The target is a bacterial carrier domain-containing protein.

Target sequence: MNDQEIFQKLQCVIRNVLGVKLEQITLNSILVKDLGAESIDLLDLSFLIEDEFKISIEHNEFEKEVKTRIPGGEFEKEGSLTPAALEELKKALPEVDRSRLVPGFRKAEIPSLLTVSVFVRLIRRKLEQGKQAS

Starting minibinder sequence: SYGDVFAQIEASSPEEALNAFLWIFARRFSDIRKALSGEEAEARIEELIRDFRAQLVDWAERHDFPEGLELFERFKDRLVAR

Predicted complex (target, then binder):
């Protein structure tokens, strides 16, 4: 399944969760800011993506990805991302607004960074992982 | 009974703990619907909801996090409606 096919299926899932029009949903759309997603919408979306694509998404998927790239595993202090975590997050999520990834950025704010294209890339990666394990 | 769900969660904030709690709830909800149907599924889902709600009410009071229950009820209603 290529990225265009993933995007088209994902568009329909997002429309069903958020009730927005398909044309509002672009690769660059920020789920929270542009499409009005709330925290429970993002949870909901994750499970519907699992069902649609037959993949497994973990609750803290992007945090786990970043942690594998910083020695010692120090991701946050008192809810704020460490400098090492910020730098690795910029690399892990090249699609997001980097101007927000500055000292003081809260771990809890990571979902508000997420664009549709981040999910397309995640889905593609999970589908490739499933093929390699089979 | 599903045991003490919050005891299984390692979180650095009430918001993170609630997010993890809701994730576990949704996973258990989905597992029931995949494994069972009809009246048996409905009974198990009602039991799941009752248990998770009771735990959240107690936890939210102890952590002064009143919005937690409202978020749970909204999320639960979406899963049920589906």
């Amino acid at each position: 399944m290529n990225d265009q096919e993933i995007f088209q299926k994902l568009q329909c899932v997002i429309r069903n969760v958020l009730g927005v029009k398909l044309e509002q949903i672009t690769l660059n759309s920020i789920l929270v800011k542009d499409l009005g997603a709330e925290s429970i919408d993002l949870l909901d979306l994750s499970f519907l993506i699992e069902d649609e694509f037959k993949i497994s998404i973990e609750h803290n998927e992007f945090e786990k990805e970043v942690k594998t790239r910083i020695p010692g595993g120090e991701f946050e202090k008192e809810g704020s991302l460490t400098p090492a975590a910020l730098e690795e997050l910029k690399k892990a999520l090249p699609e997001v607004d980097r101007s927000r990834l500055v000292p003081g950025f809260r771990k809890a704010e990571i979902p508000s960074l997420l664009t549709v294209s981040v999910f397309v890339r995640l889905i593609r990666r999970k589908l490739e992982q499933g093929k390699q394990a089979s | 009974s599903y045991g003490d769900v919050f005891a299984q969660i390692e979180a650095s904030s009430p918001e993170e703990a609630l997010n993890a709690f809701l994730w576990i709830f949704a996973r258990r909800f989905s597992d029931i619907r995949k494994a069972l149907s009809g009246e048996e599924a409905e009974a198990r889902i009602e039991e799941l909801i009752r248990d998770f709600r009771a735990q959240l009410v107690d936890w939210a009071e102890r952590h002064d996090f009143p919005e937690g229950l409202e978020l749970f009820e909204r999320f639960k209603d979406r899963l049920v409606a589906r």

Every structure here is a computed model of target and binder together, and every outcome is a prediction from such models, not a measurement.

Problem. Binder Arg78, in helix 3, rests against target Ile40 and forms a salt bridge with target Asp41. Is Arg78→Ile favourable or unfavourable for predicted binding?

Solution. Favourable, in the model. Ile78 gives up the salt bridge and only grazes target Ile40 and Asp44. A compact hydrophobic side chain may suit the neighbourhood of Ile40, though such light contacts hardly explain the gain. This design becomes the parent, on which further changes are made.

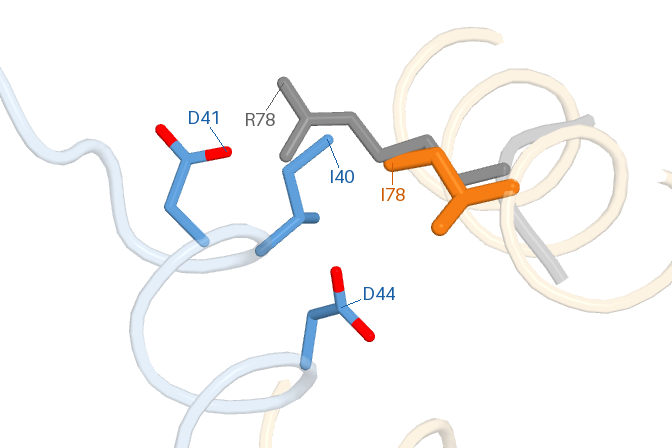
Arg78→Ile beside target Ile40, Asp41 and Asp44, with the old side chain gray, the new one orange and target residues blue. Each close-up shows one of several predicted models, with close polar atoms joined by dashes; only those that persist from model to model count as bonds in the text.

Problem. Binder Trp23, in helix 1, lies against target Leu43, Phe47 and His59. At your best estimate, does Trp23→Arg strengthen, weaken or preserve binding?

Solution. It preserves it, by this prediction, and the parent stays. Arg23 keeps contact with target His59 and hydrogen-bonds to target Ser46 and the Ile57 backbone. New polar contacts may offset the lost aromatic packing.

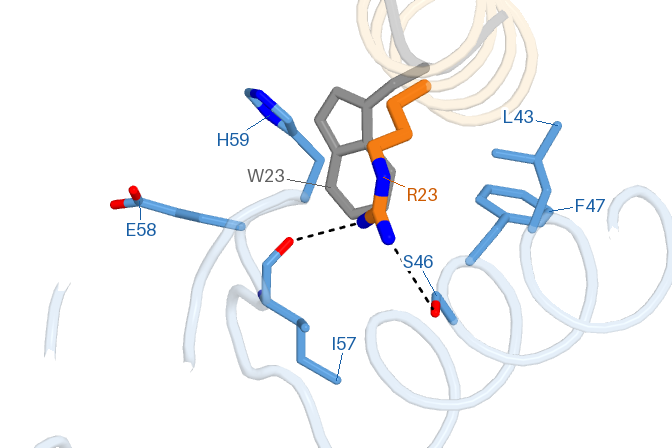
Trp23→Arg among target Leu43, Ser46, Phe47, Ile57, Glu58 and His59.

Problem. In helix 3, binder Leu71 and Arg74 both contact target Ile40, and Arg74 pairs with target Glu38. True or false: Leu71→Val with Arg74→Gly would cost the binder some predicted binding.

Solution. True, and the predicted loss is large, so neither is kept. Val71 scarcely reaches target Ile40, and Gly74 has no lasting contact. Lost packing, the missing salt bridge and glycine's tendency to loosen helices could all contribute.

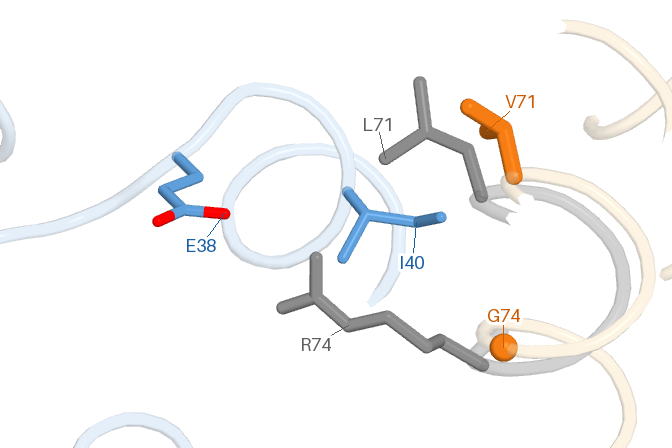
Leu71→Val and Arg74→Gly near target Glu38 and Ile40.

Problem. Binder Ser30, in helix 1, has no consistent contact with the target. True or false: with Ser30→Gln, the modelled binder no longer binds as well as the parent.

Solution. False; it is predicted to bind better, and it becomes the parent. Gln30 brushes target Phe47 and Glu50. The longer side chain perhaps extends the interface to a surface that serine cannot reach.

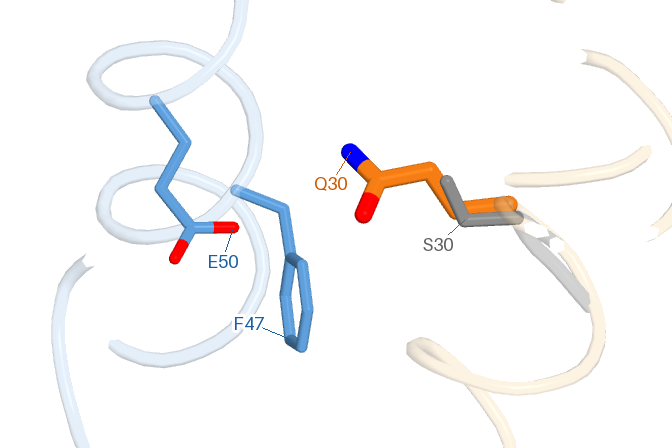
Ser30→Gln beside target Phe47 and Glu50.

Problem. In helix 1, binder Leu22 meets target Leu43, and binder Ala26 meets target Phe47. If Leu22→Phe and Ala26→Gly were the only differences from the parent, would predicted binding remain the same?

Solution. Yes, it is predicted to stay about the same, so the parent stands. Phe22 reaches target Ile40 as well as Leu43, while Gly26 nearly loses target Phe47. A gain and a loss may cancel, or both may be small.

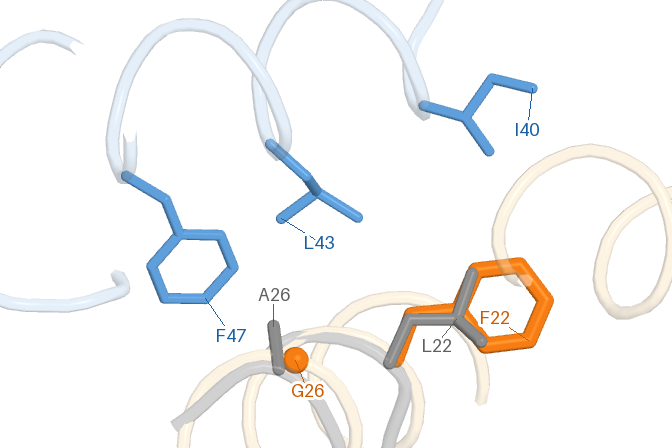
Leu22→Phe and Ala26→Gly with target Ile40, Leu43 and Phe47.

Problem. Binder Glu15, in helix 1, makes no lasting contact with the target. After Glu15→His, how well would you expect it to bind?

Solution. Probably about as well as before, the model says, and the change is set aside. His15 finds no partner either, which likely explains why removing the charge matters little.

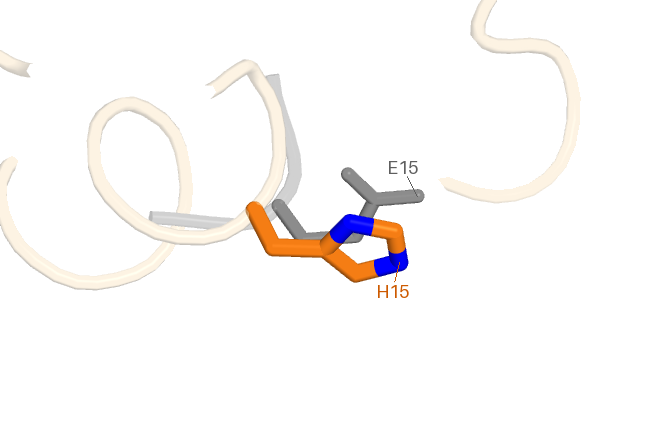
Glu15→His, with no target residue near enough to draw.

Problem. Binder Ile78, in helix 3, lightly touches target Ile40 and Asp44. Is Ile78→Ala favourable or unfavourable for predicted binding?

Solution. Unfavourable, as modelled, so Ile78 stays. Ala78 only skims target Asp44, and binder Phe75 loses its packing against target Ile40. Isoleucine's bulk may therefore help by supporting its neighbour.

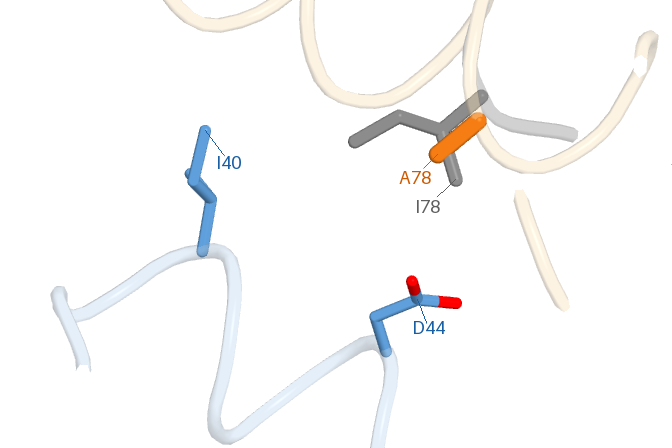
Ile78→Ala near target Ile40 and Asp44.

Problem. Binder Arg74, in helix 3, bridges to target Glu38 and leans on target Ile40. Would you estimate that Arg74→Glu strengthens, weakens or preserves binding?

Solution. It weakens it, by this prediction, and is dropped. Glu74 still meets target Ile40, but the salt bridge is gone. The likely cost is replacing an attraction to target Glu38 with a like charge.

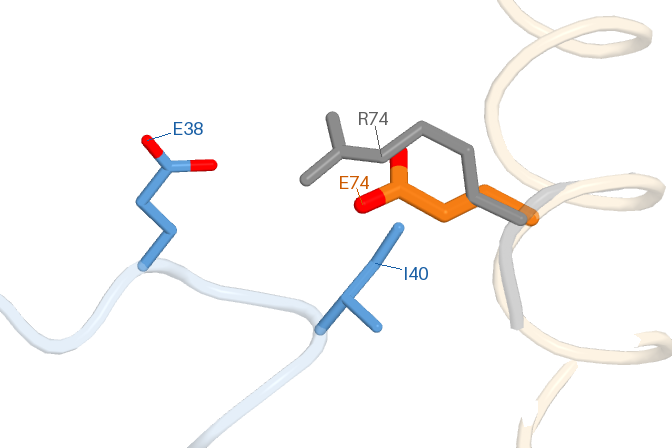
Arg74→Glu beside target Glu38 and Ile40.

Problem. Take the same binder Arg74, with its contacts to target Glu38 and Ile40. True or false: with Arg74→His, predicted binding falls short of the parent's.

Solution. True, it is predicted to bind less well, and Arg74 remains. His74 also keeps target Ile40 without the salt bridge. Since histidine is mostly uncharged, this round suggests that losing the bridge hurts even without repulsion.

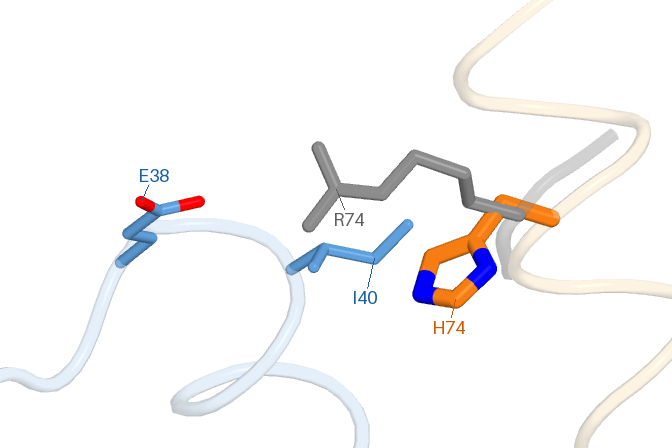
Arg74→His beside target Glu38 and Ile40.

Problem. In the current parent, binder Leu71 in helix 3 just grazes target Ile40. With Leu71→Met as the only difference, would predicted binding remain the same?

Solution. Yes, computed binding is about the same, and the parent is retained. Met71 brushes target Ser39 and Ile40, while binder Asn19 comes away from target Leu43. A flexible hydrophobic residue of similar size seems to serve equally well.

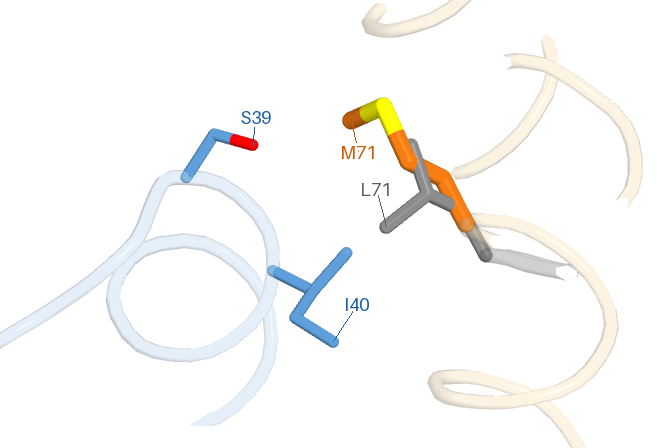
Leu71→Met near target Ser39 and Ile40.

Problem. Binder Arg27, in helix 1, lies on target Phe47, pairs with target Glu50 and hydrogen-bonds to the target's Ile57 backbone. Binder Phe75, in helix 3, covers target Ile40, Leu43 and Asp44. After Arg27→Met and Phe75→Leu, how well is the design expected to bind?

Solution. Probably less well, by the model, so both are discarded. Met27 keeps only target Phe47, and Leu75 only target Leu43, against which binder Asn19 and Leu22 no longer pack. Lost polar bonds, thinner packing or both could be responsible.

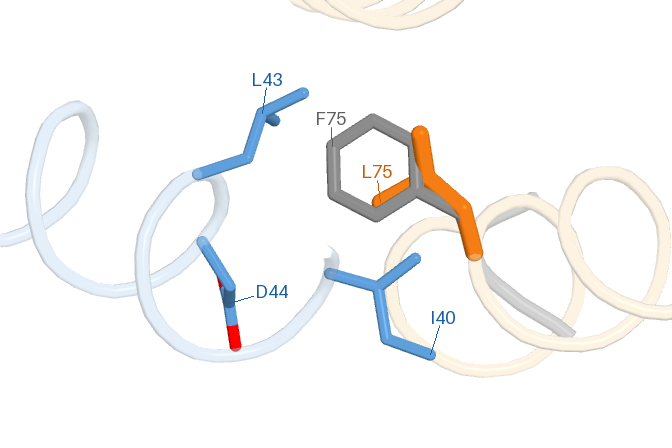
Phe75→Leu with target Ile40, Leu43 and Asp44.

Problem. Binder Ala20, in helix 1, sits against target His59, and binder Leu79, in helix 3, scarcely reaches target Asp44. Is Ala20→Asp with Leu79→Arg favourable or unfavourable for predicted binding?

Solution. Favourable, in the prediction, and both enter the parent. Asp20 adds a hydrogen bond to its contact with target His59, and Arg79 forms a salt bridge with target Asp44. Each gives a polar target residue a complementary partner, a plausible benefit, but this round cannot divide the credit.

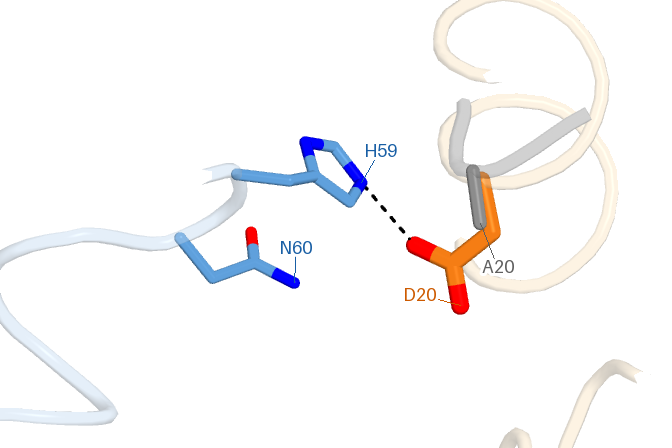
Ala20→Asp beside target His59 and Asn60.

Problem. Binder Ser12, in a loop, brushes target Glu76, while binder Asp20, in helix 1, touches and hydrogen-bonds to target His59. What is your estimate: do Ser12→Arg and Asp20→Gln strengthen, weaken or preserve binding?

Solution. They weaken it, as computed, and are not kept. Arg12 lies against target Glu76 and forms a salt bridge, but Gln20 meets target His59 without the hydrogen bond, and binder Asn19 leaves target Leu43. A bridge between loops may be too little compensation.

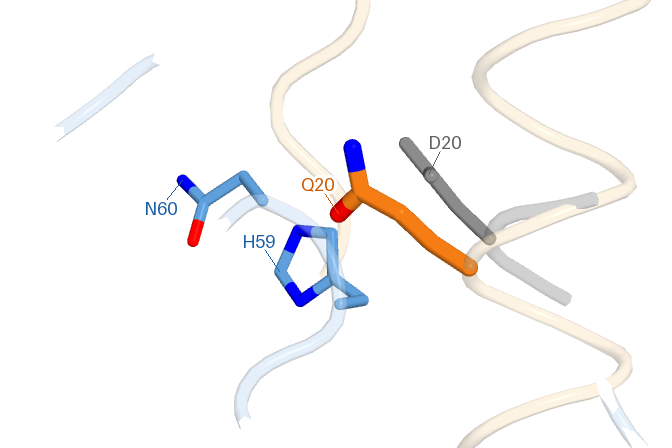
Asp20→Gln beside target His59 and Asn60.

Problem. Binder Gln30, in helix 1, now rests on target Phe47, and binder Leu71, in helix 3, skims target Ile40. True or false: Gln30→Arg with Leu71→Tyr would cost some predicted binding.

Solution. True, much predicted binding is lost, and the parent stands. Arg30 keeps target Phe47 and gains a salt bridge to target Glu50, Tyr71 only grazes target Ile40, and binder Asn19 loses target Leu43. These contacts do not explain so large a drop, though tyrosine may fit poorly.

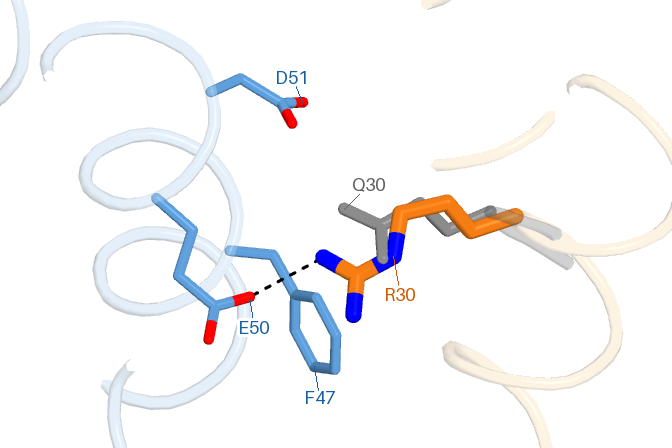
Gln30→Arg with target Phe47, Glu50 and Asp51.

Problem. Binder Asp31, in helix 1, and Glu42, in helix 2, have no regular partners on the target. True or false: with Asp31→Asn and Glu42→Asp, the modelled binder no longer matches the parent.

Solution. False; it is predicted to bind about as well, and the parent is unchanged. Neither new residue engages the target, so these conservative changes probably leave the interface alone.

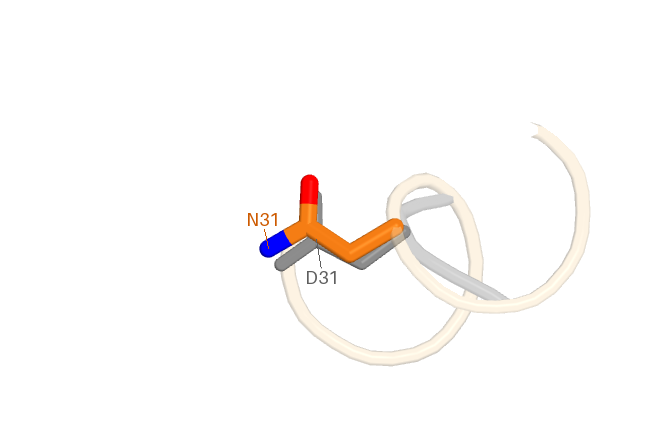
Asp31→Asn, with no target residue close enough to show.

Problem. Binder Phe75, in helix 3, sits against target Ile40, Leu43 and Asp44. If Phe75→Tyr were the only difference, would predicted binding remain the same?

Solution. No, it is predicted to decrease, so Phe75 stays. Tyr75 contacts the same residues, but binder Ile78 and Arg79 lose their hold on target Asp44, and binder Asn19 parts from target Leu43. Accommodating the hydroxyl may disturb the surrounding interface.

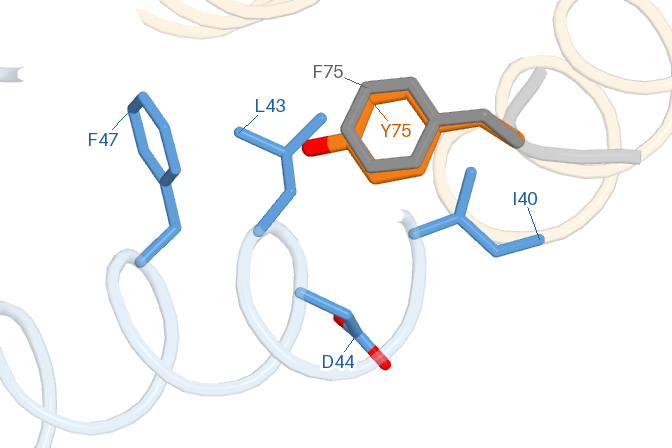
Phe75→Tyr among target Ile40, Leu43, Asp44 and Phe47.

Problem. Binder Leu71, in helix 3, lightly touches target Ile40. Binder Arg82, in the terminal loop, pairs with target Asp44 and lies on target Leu48. After Leu71→Tyr and Arg82→Asn, how well would you expect the design to bind?

Solution. Probably far less well, according to the model, and both are dropped. Tyr71 presses against target Ile40 and hydrogen-bonds to its backbone, but Asn82 loses the salt bridge and merely brushes target Leu48 and Asp51. Binder Trp23 also leaves target Ser46, and binder Gln30 leaves target Phe47. The lost arginine may matter, as may a shift in pose around tyrosine.

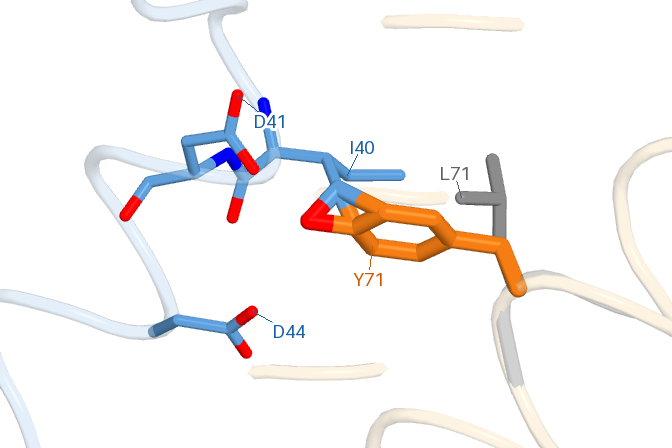
Leu71→Tyr near target Ile40, Asp41 and Asp44, with the old binder laid onto the new pose.

Problem. In helix 1, binder Asn19 contacts target Leu43, and binder Ala26 contacts target Phe47. Is Asn19→Leu with Ala26→Gly favourable or unfavourable for predicted binding?

Solution. Neither; it looks neutral in the model, and the parent remains. Leu19 skims target Ser39, Leu43 and His59, and Gly26 hardly reaches target Phe47. Gains elsewhere may compensate: binder Gln30 hydrogen-bonds to target Asp51, and binder Leu71 and Phe75 settle against target Ile40 and Phe47, respectively.

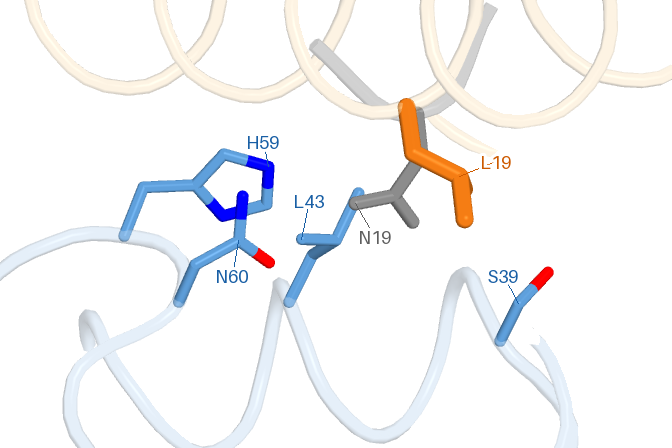
Asn19→Leu with target Ser39, Leu43, His59 and Asn60.

Problem. Binder Ala26, in helix 1, sits against target Phe47. At your best estimate, does Ala26→Glu strengthen, weaken or preserve binding?

Solution. It weakens it, by this prediction, so Ala26 stays. Glu26 still meets target Phe47, as binder Phe75 now does, but binder Gln30 loses that contact, and binder Ile78 and Arg79 disengage from target Asp44. A larger, charged side chain probably suits this hydrophobic spot poorly.

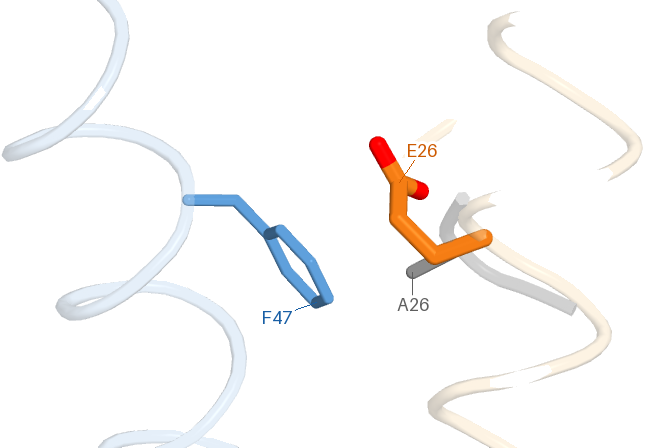
Ala26→Glu beside target Phe47.

The best design overall carries Ala20→Asp, Ser30→Gln, Arg78→Ile and Leu79→Arg. It is predicted to bind far better than the starting design, and its interface is modelled with confidence.

Final sequence: SYGDVFAQIEASSPEEALNDFLWIFARRFQDIRKALSGEEAEARIEELIRDFRAQLVDWAERHDFPEGLELFERFKDIRVAR

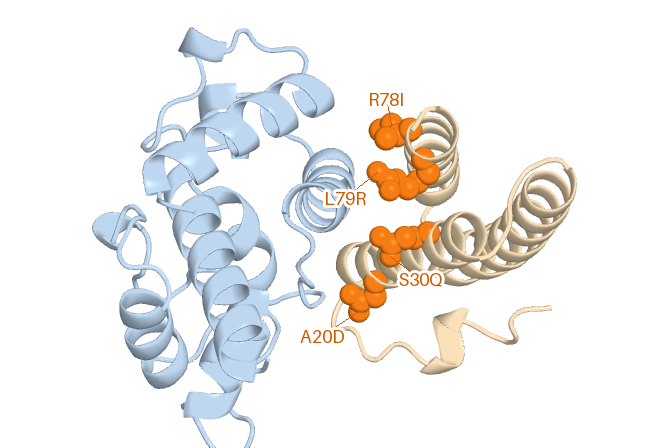
The whole final complex, with the target pale blue, the binder pale orange and side chains that differ from the start as orange spheres.

What, then, does this target want? The predictions favour a hydrophobic centre over target Ile40, Leu43 and Phe47, supplied by binder Leu22, Trp23 and a small Ala26 in helix 1, and by Phe75 and Ile78 in helix 3. Binder Gln30 extends that cover, and arginine can stand in at position 23. Around the centre they favour complementary polar partners: binder Arg74 for target Glu38, binder Arg79 and Arg82 for target Asp44, binder Arg27 for target Glu50, and binder Asp20 for target His59. Of these, only Arg74 is tested on its own.

On the binder, the predictions argue against removing the positive charge at 74, shrinking 78 to alanine, adding a hydroxyl at 75 or placing glutamate at 26. Tyrosine at 71 is suspect, although it appears only alongside other changes. Nor does an added salt bridge guarantee a predicted gain: the models appear to favour one when the neighbouring packing and hydrogen bonds survive.